Scientist: The target is a Streptomyces TetR family transcriptional regulator C-terminal domain-containing protein: MARIVHSLLPTDPELRQDWRLWQELWVRSLRDETTRVFAVDLYAQLHAWVGGAIEQGVASGEFRPADVDRLGTPVLALSDGYGIRLMLGDPTVDVDDVLAAIWRPVAEELGLPPDFPEI

The starting design is an 88-residue minibinder: LERARAKFQEALAAGARSPLVDQYEHVFYVMVGVLLAVAVRDGDEALRREAEYQLEKMRKKFPPDLANGIIDAAEELIKELREEQENN

Structure prediction before any mutation:
Amino acid sequence: MARIVHSLLPTDPELRQDWRLWQELWVRSLRDETTRVFAVDLYAQLHAWVGGAIEQGVASGEFRPADVDRLGTPVLALSDGYGIRLMLGDPTVDVDDVLAAIWRPVAEELGLPPDFPEI
Amino acid sequence: LERARAKFQEALAAGARSPLVDQYEHVFYVMVGVLLAVAVRDGDEALRREAEYQLEKMRKKFPPDLANGIIDAAEELIKELREEQENN
Repeated sequence: MARIVHSLLPTDPELRQDWRLWQELWVRSLRDETTRVFAVDLYAQLHAWVGGAIEQGVASGEFRPADVDRLGTPVLALSDGYGIRLMLGDPTVDVDDVLAAIWRPVAEELGLPPDFPEI
Repeated sequence: LERARAKFQEALAAGARSPLVDQYEHVFYVMVGVLLAVAVRDGDEALRREAEYQLEKMRKKFPPDLANGIIDAAEELIKELREEQENN
């Protein structure tokens, strides 16, 4: 789970570069139906990836049983919202605080330690 | 659009089943394939060059079957978008 949260945010130079292209997809999706159709498919795959990681941890006993969709949707939504602020260089948004804000509610539901683990 | 969408779905599924690629990176490169096709349709040279650069990086990292699947899907979308412009 922690690796997923890290990958969804522009936390290093390569991920920041990736984020510029994700932003191209979003902006074009507002005005272009083709881009929008494929963007929806891509987000469905990201949801499946996050949900699959949760399901694996529940099956292995590492995670407490949880509603996969209820946890996965906020993870992606918060990552998108906070990632925009990080890309803007918003001085009120710190990357460590963002990681903690996304991780803590997920960790609580999954029965994991509340502090964002070192990667 | 149905043929390209089917190819993109197959590429996404192949990556999801593969233990050889990072799942985020695979979805990212599929997204780059979509952007390449849209950039070609719109004549956006800057986006096209960046998308081509990223897909070349992918080709060096990914197993050929997965890389070619993404490239083939992008090419089909380019073809279908061109056909739509000609029919409109």

Where do they meet?

Colleague: On a helical target surface, where hydrophobic Leu21, Trp22, Leu25, Phe38, Leu42 and Trp49 lie among charged residues such as Arg20, Arg28 and Asp41. The binder lays helix 2 along it, flanked by helices 1 and 3. All structures and binding changes here are predictions, not measurements.

Scientist: What happens with V27L and L47D?

Colleague: The variant ranks about level with the start, which stays. In helix 2, Leu27 keeps valine's contacts and also reaches target Leu42. In helix 3, Asp47 trades packing on target Arg28 for a salt bridge, but sits near the like-charged Glu24. Gains and costs may cancel.

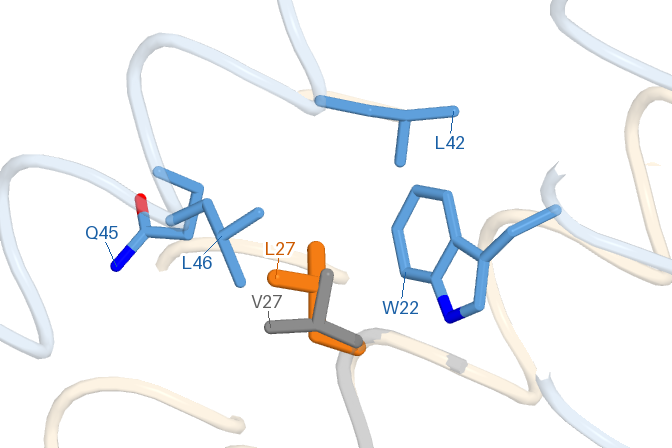
V27L beside target Trp22, Leu42, Gln45 and Leu46, with the old side chain gray, the new one orange and the target blue. Throughout, dashed lines are the polar contacts of just the one model drawn; only those that persist from model to model count as bonds in the text.

Scientist: And V38L in helix 2, with E50R and Y53L in helix 3?

Colleague: Predicted affinity is essentially unchanged, so we keep the start. Leu38 rests on target Thr35, which valine only grazed. Arg50 still lies against target Leu21 and pairs with Glu24, where glutamate paired with Arg20. Leu53 gives up a faint touch on target Gln17.

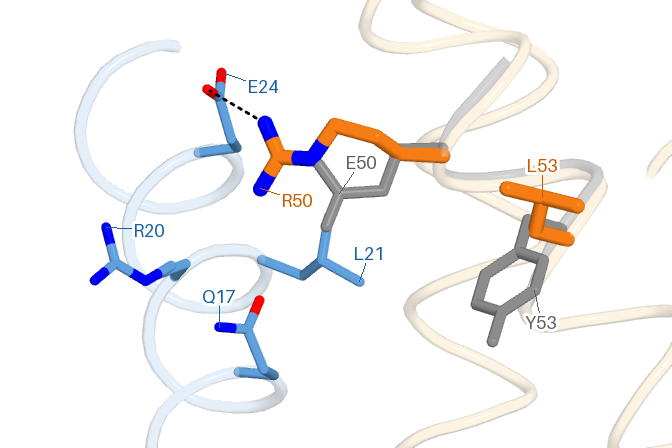
E50R and Y53L with target Gln17, Arg20, Leu21 and Glu24.

Scientist: What about V27I and M31F, both in helix 2?

Colleague: That pair is expected to reduce affinity and is dropped. Ile27 loses target Trp22, while Phe31 meets the same Leu21, Trp22, Leu25 and Leu42 as methionine did. Binder Tyr24 also loses its hydrogen bond to target Asp18. A rigid ring may fit this patch less easily, though either swap could be responsible.

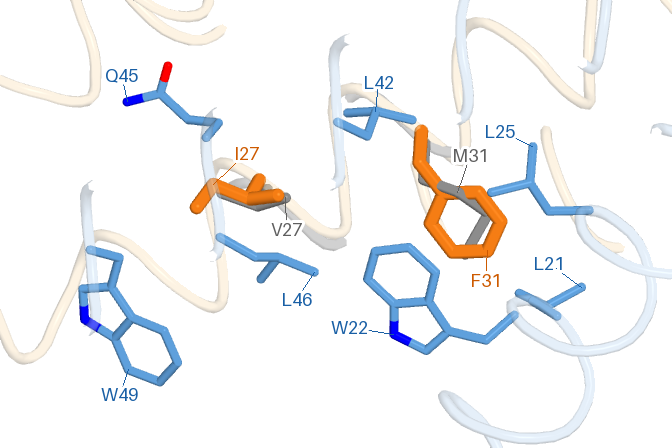
M31F and V27I with target Leu21, Trp22, Leu25, Leu42, Gln45 and Leu46.

Scientist: Suppose we combine D22N, V27L and E76A.

Colleague: The ranking hardly moves, and the start stays. In the loop before helix 2, neutral Asn22 forfeits the salt bridge to target Arg3, while Leu27 again adds target Leu42. Position 76, in helix 4, has no lasting contact either way.

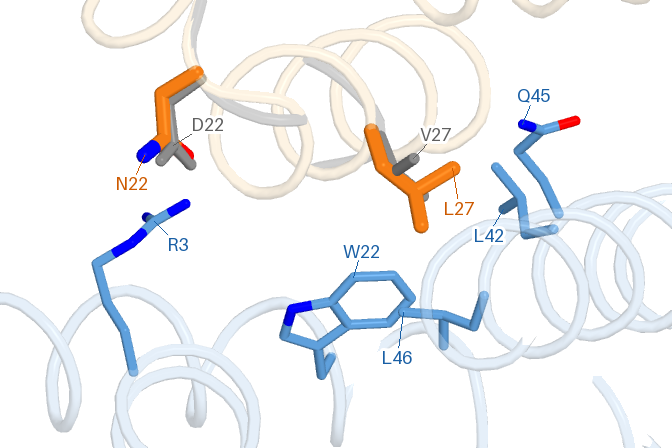
V27L and D22N with target Arg3, Trp22, Leu42, Gln45 and Leu46.

Scientist: How do L1P, M31A and V38L fare?

Colleague: This is a better predicted binder and becomes the best design so far. Ala31 retains target Trp22 and Leu42 but lets go of Leu21 and Leu25. Leu38 picks up target Thr35, and the N-terminal Pro1 only brushes Phe38. Binder Leu20 now forms a backbone hydrogen bond with target Trp49, although Tyr24 loses some packing. A smaller residue at 31 may let the helix settle differently, but no swap can take sole credit.

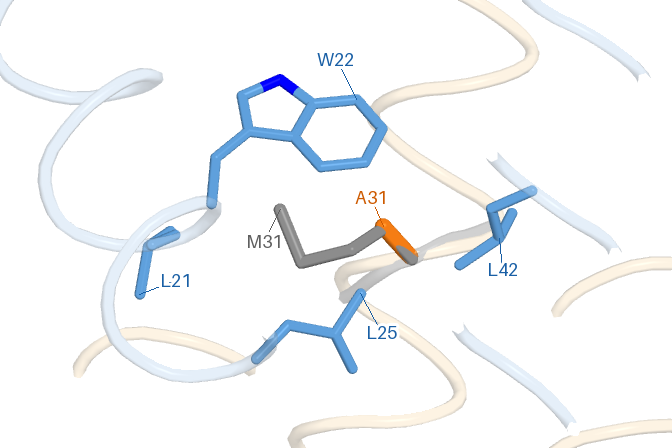
M31A with target Leu21, Trp22, Leu25 and Leu42.

Scientist: On that design, what do A16N and L35R do?

Colleague: They are strongly disfavored by the calculation, so neither is kept. In helix 2, Leu35 lay across target Leu21, Glu24 and Leu25, whereas arginine holds only Leu21. Helix 3 loses salt bridges too, and Asn16 in helix 1 drops a marginal contact with target Gln45. Putting a charge against those leucines is probably costly.

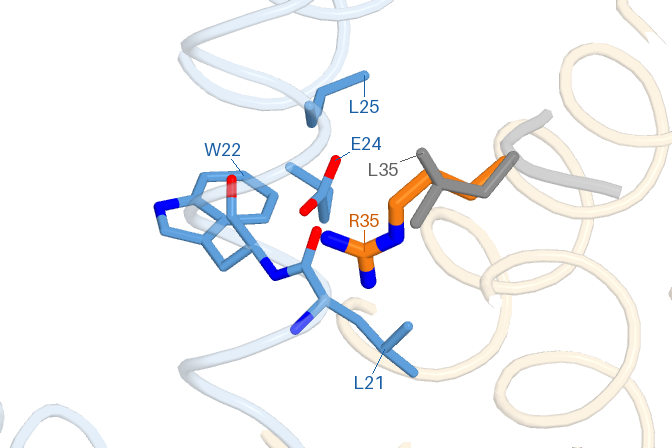
L35R with target Leu21, Trp22, Glu24 and Leu25.

Scientist: And R5N with E50S?

Colleague: The variant ranks worse and is set aside. In helix 1, Arg5 lay along target Val37 and Phe38 and formed a salt bridge with Asp41; asparagine scarcely reaches that patch. Ser50 gives up the bridge to target Arg20 and most of the contact with Leu21. Both replacements seem to lack the reach and charge of the originals.

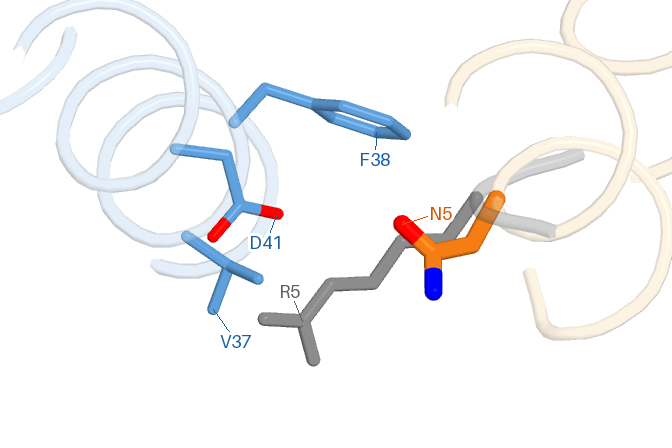
R5N with target Val37, Phe38 and Asp41.

Scientist: What of R5W, L20R and Y53L?

Colleague: We expect a weaker binder, so the best design so far stands. Trp5 covers target Val37, Phe38 and Asp41 but cannot form the salt bridge. The binder's loop residue 20, as arginine, loses its hold on target Trp49, Gly52, Ala53 and Gln56. Leu53 again makes no stable contact. Either of the first two losses could matter.

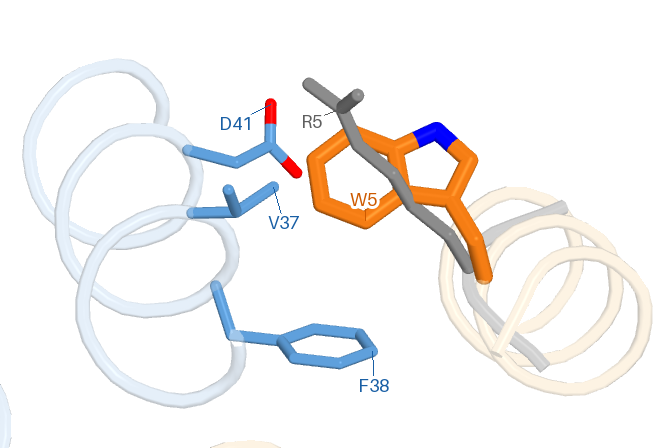
R5W with target Val37, Phe38 and Asp41.

Scientist: How about E2K and L12M in helix 1?

Colleague: These are expected to enhance affinity, and they join L1P, M31A and V38L in the best design so far. Met12 lies against target Gln45 as leucine did, and adds a backbone hydrogen bond to it. Binder Tyr24 regains its packing on target Leu15 and Trp22, while Leu20 loses contacts. Unbranched methionine may fit more closely. Position 2 has no persistent contact before or after, so any effect there is presumably indirect.

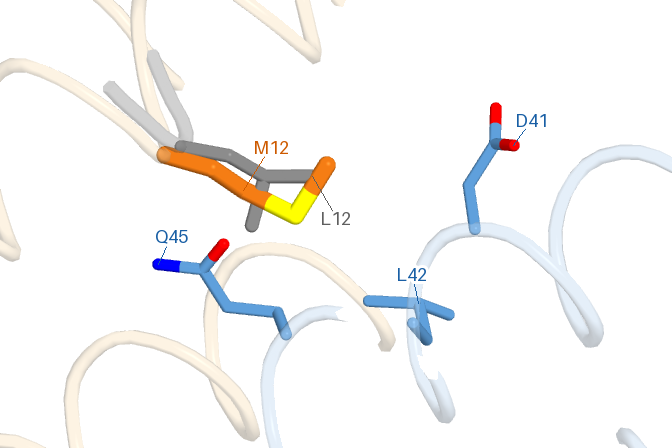
L12M with target Asp41, Leu42 and Gln45.

Scientist: What comes of adding P1V, F8Y and E50Y?

Colleague: A much poorer predicted binder, which is discarded. Tyr50 keeps target Leu21 but has no charge to pair with Arg20. In helix 1, Tyr8 rests on target Phe38 as phenylalanine did, and Val1 remains peripheral. Binder Gln9 and Lys57 also lose their polar links to target Asp41 and Glu14, so the cost may be spread around the rim.

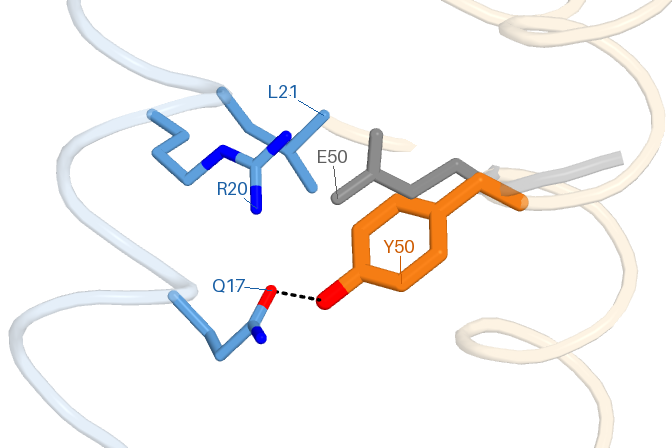
E50Y with target Gln17, Arg20 and Leu21.

Scientist: And Y24M, D44Q and Q54T?

Colleague: The calculation disfavors them, and none is carried forward. Near the start of helix 2, Tyr24 packed against target Ser7, Leu15, Trp22 and Trp49, and hydrogen-bonded to Asp18 and Trp22. Methionine finds target Leu8 and Leu46 but makes neither bond. Gln44, in a loop, reduces the salt bridge with target Arg28 to a hydrogen bond, and Thr54 in helix 3 only skims Leu21. Each could contribute.

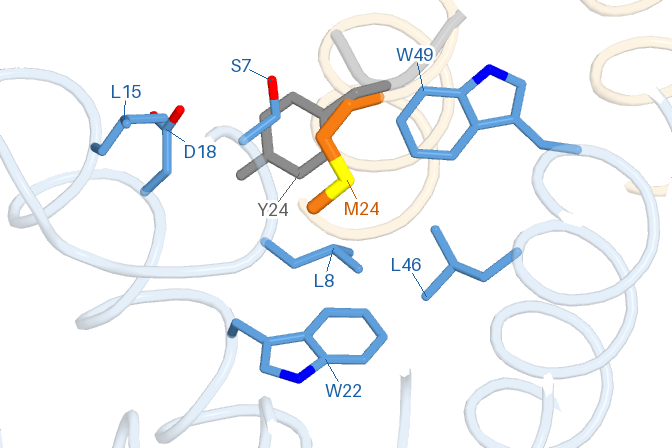
Y24M with target Ser7, Leu8, Leu15, Asp18, Trp22, Leu46 and Trp49.

Scientist: What do Q23I and V34Y do in helix 2?

Colleague: They are expected to reduce affinity and are left out. Ile23 sits on target Trp49 just as glutamine did. Tyr34 keeps valine's contact with target Phe38 and adds packing and backbone hydrogen bonds at Thr34 and Thr35. However, binder Arg5 loses target Phe38, and Gln9 loses Asp41. The larger ring may gain its contacts by displacing helix 1.

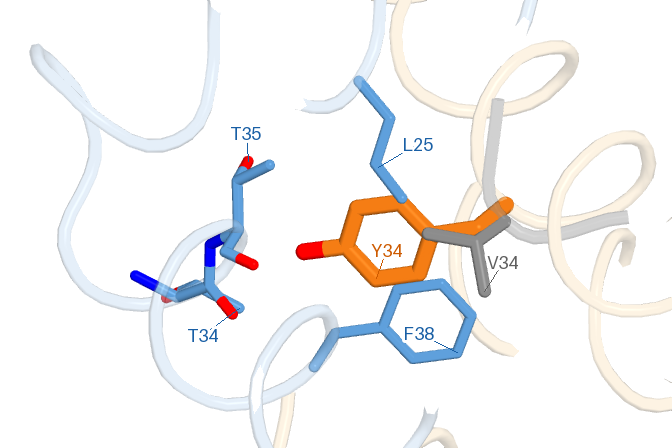
V34Y with target Leu25, Thr34, Thr35 and Phe38.

Scientist: How does R5Y with A31P rank?

Colleague: Far worse, so both are rejected. Tyr5 keeps only target Phe38, losing Val37 and the Asp41 salt bridge. Pro31 touches the same residues as alanine, but proline lacks the amide hydrogen for a helical hydrogen bond. It may distort helix 2, which would fit binder Tyr24 losing its bonds to target Asp18 and Trp22.

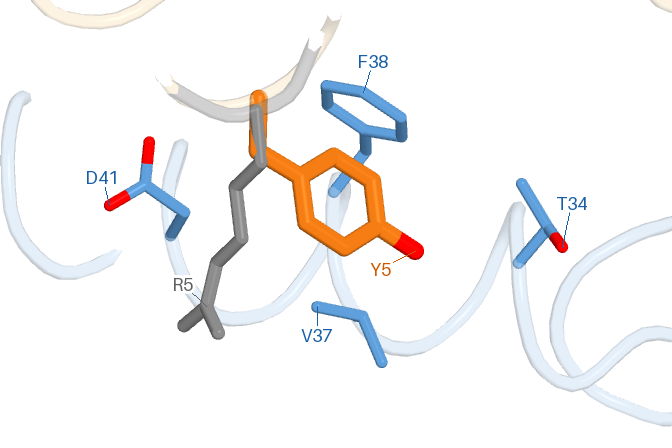
R5Y with target Thr34, Val37, Phe38 and Asp41.

Scientist: What if P1L and M12L restore those starting residues?

Colleague: The result is expected to be a much weaker binder, so Pro1 and Met12 stay. Leu1 settles against target Thr34, and Leu12 keeps the packing on Gln45 without the backbone hydrogen bond. That fits a role for Met12, but such modest contact changes don't explain so large a drop.

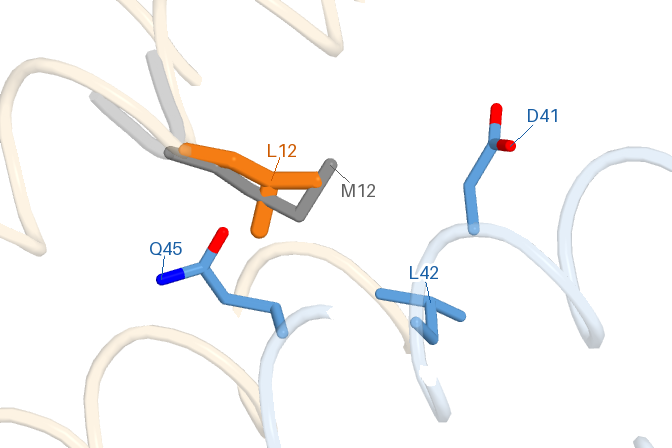
M12L with target Asp41, Leu42 and Gln45.

Scientist: And L35F with E50L?

Colleague: This is a far poorer predicted binder and is not kept. Phe35 meets the same target residues as leucine, but Leu50 loses both Arg20 and Leu21. Binder Val27 also leaves target Trp22, and Met12 loses its hydrogen bond. The ring may shift helix 2, though its effect can't be separated from the missing salt bridge.

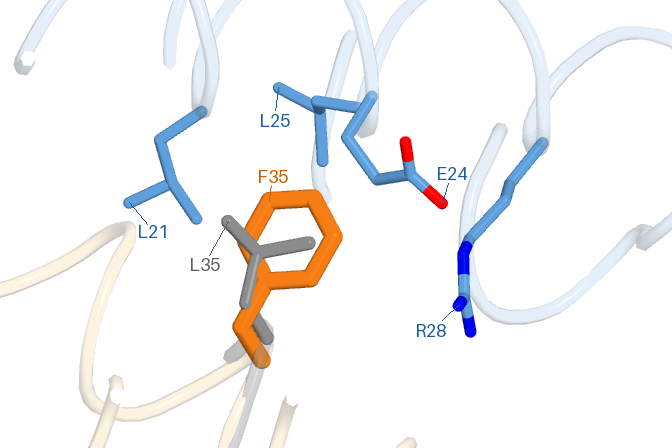
L35F with target Leu21, Glu24, Leu25 and Arg28.

Scientist: What about Y24K, L35Y and E50L?

Colleague: They rank much worse, leaving the best design so far unchanged. Lys24 forms a salt bridge with target Asp18 and a hydrogen bond to Ser7's backbone, but abandons Leu15 and Trp22. Tyr35 adds bonds to the backbone of target Leu21 and Leu25, while Leu50 touches Leu21 without bridging to Arg20. Binder Phe28 and Ala31 both lose target Trp22. The new polar links apparently don't repay these losses.

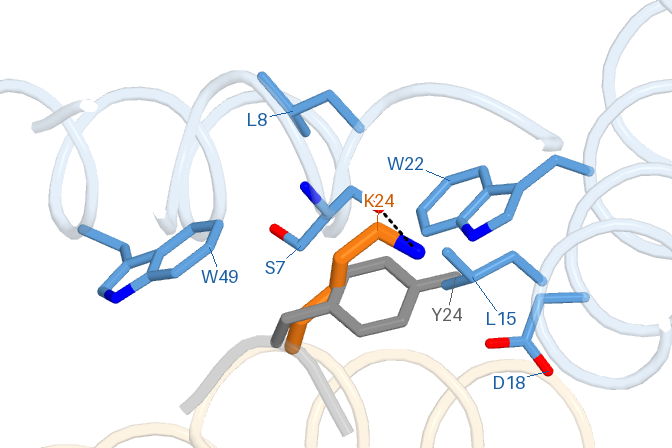
Y24K with target Ser7, Leu8, Leu15, Asp18, Trp22 and Trp49.

Scientist: And A4L, L35V and L38I?

Colleague: The calculation heavily disfavors that set, so it is dropped. Shorter Val35 holds only target Leu25, and Ile38 merely grazes Thr35, where leucine packed. In helix 1, Leu4 stays as marginal to target Phe38 as alanine was. Both helix 2 replacements branch close to the backbone, which probably costs reach and helical stability.

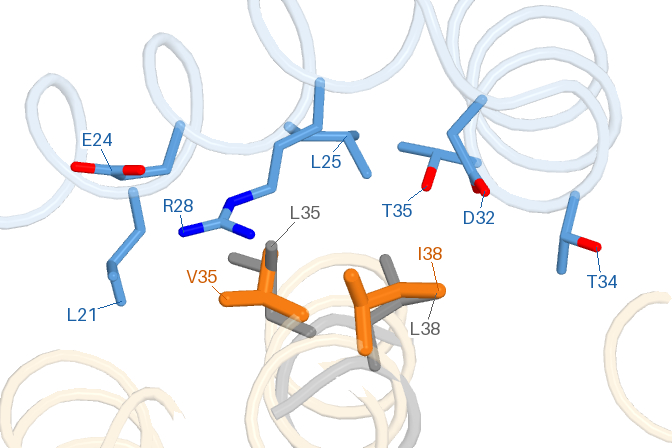
L35V and L38I with target Leu21, Glu24, Leu25, Arg28, Asp32, Thr34 and Thr35.

Scientist: Which design is best overall?

Colleague: The one with L1P, E2K, L12M, M31A and V38L. It ranks far better than the start and has a confidently predicted interface: PKRARAKFQEAMAAGARSPLVDQYEHVFYVAVGVLLALAVRDGDEALRREAEYQLEKMRKKFPPDLANGIIDAAEELIKELREEQENN

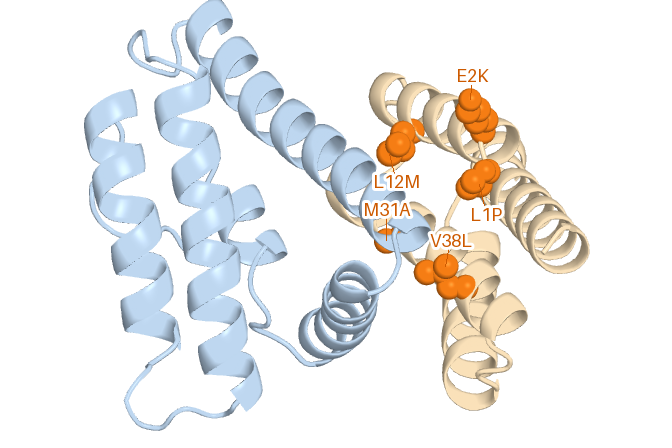
The final complex, with the target pale blue, the binder pale orange and side chains that differ from the start as orange spheres.

Scientist: So what does this target want from a binder?

Colleague: The predictions favor a closely fitting, hydrophobic helix 2. Tyr24 offers both a ring and hydrogen bonds near target Asp18 and Trp22. Val27, Phe28, Val30 and a small Ala31 cover target Trp22 and Leu42, with leucine apparently tolerated at 27. Val34 meets target Phe38, Leu35 spans Leu21 and Leu25, and Leu38 reaches Thr35. From helix 1, Phe8 rests on target Phe38 and Met12 on Gln45.

Around the rim, they favor complementary charges: binder Arg5 with target Asp41, Arg41 with Asp32, Asp42 and Asp44 with Arg28, and Lys57 with Glu14. Position 50 seems to need a long charged side chain, either glutamate facing target Arg20 or possibly arginine facing Glu24.

They argue against replacing Arg5, Tyr24 or Leu35, neutralizing position 50, putting rings at 31 or 34, and placing proline within helix 2. Because the swaps came in groups, these preferences are inferences, and an added contact is no guarantee of better predicted binding.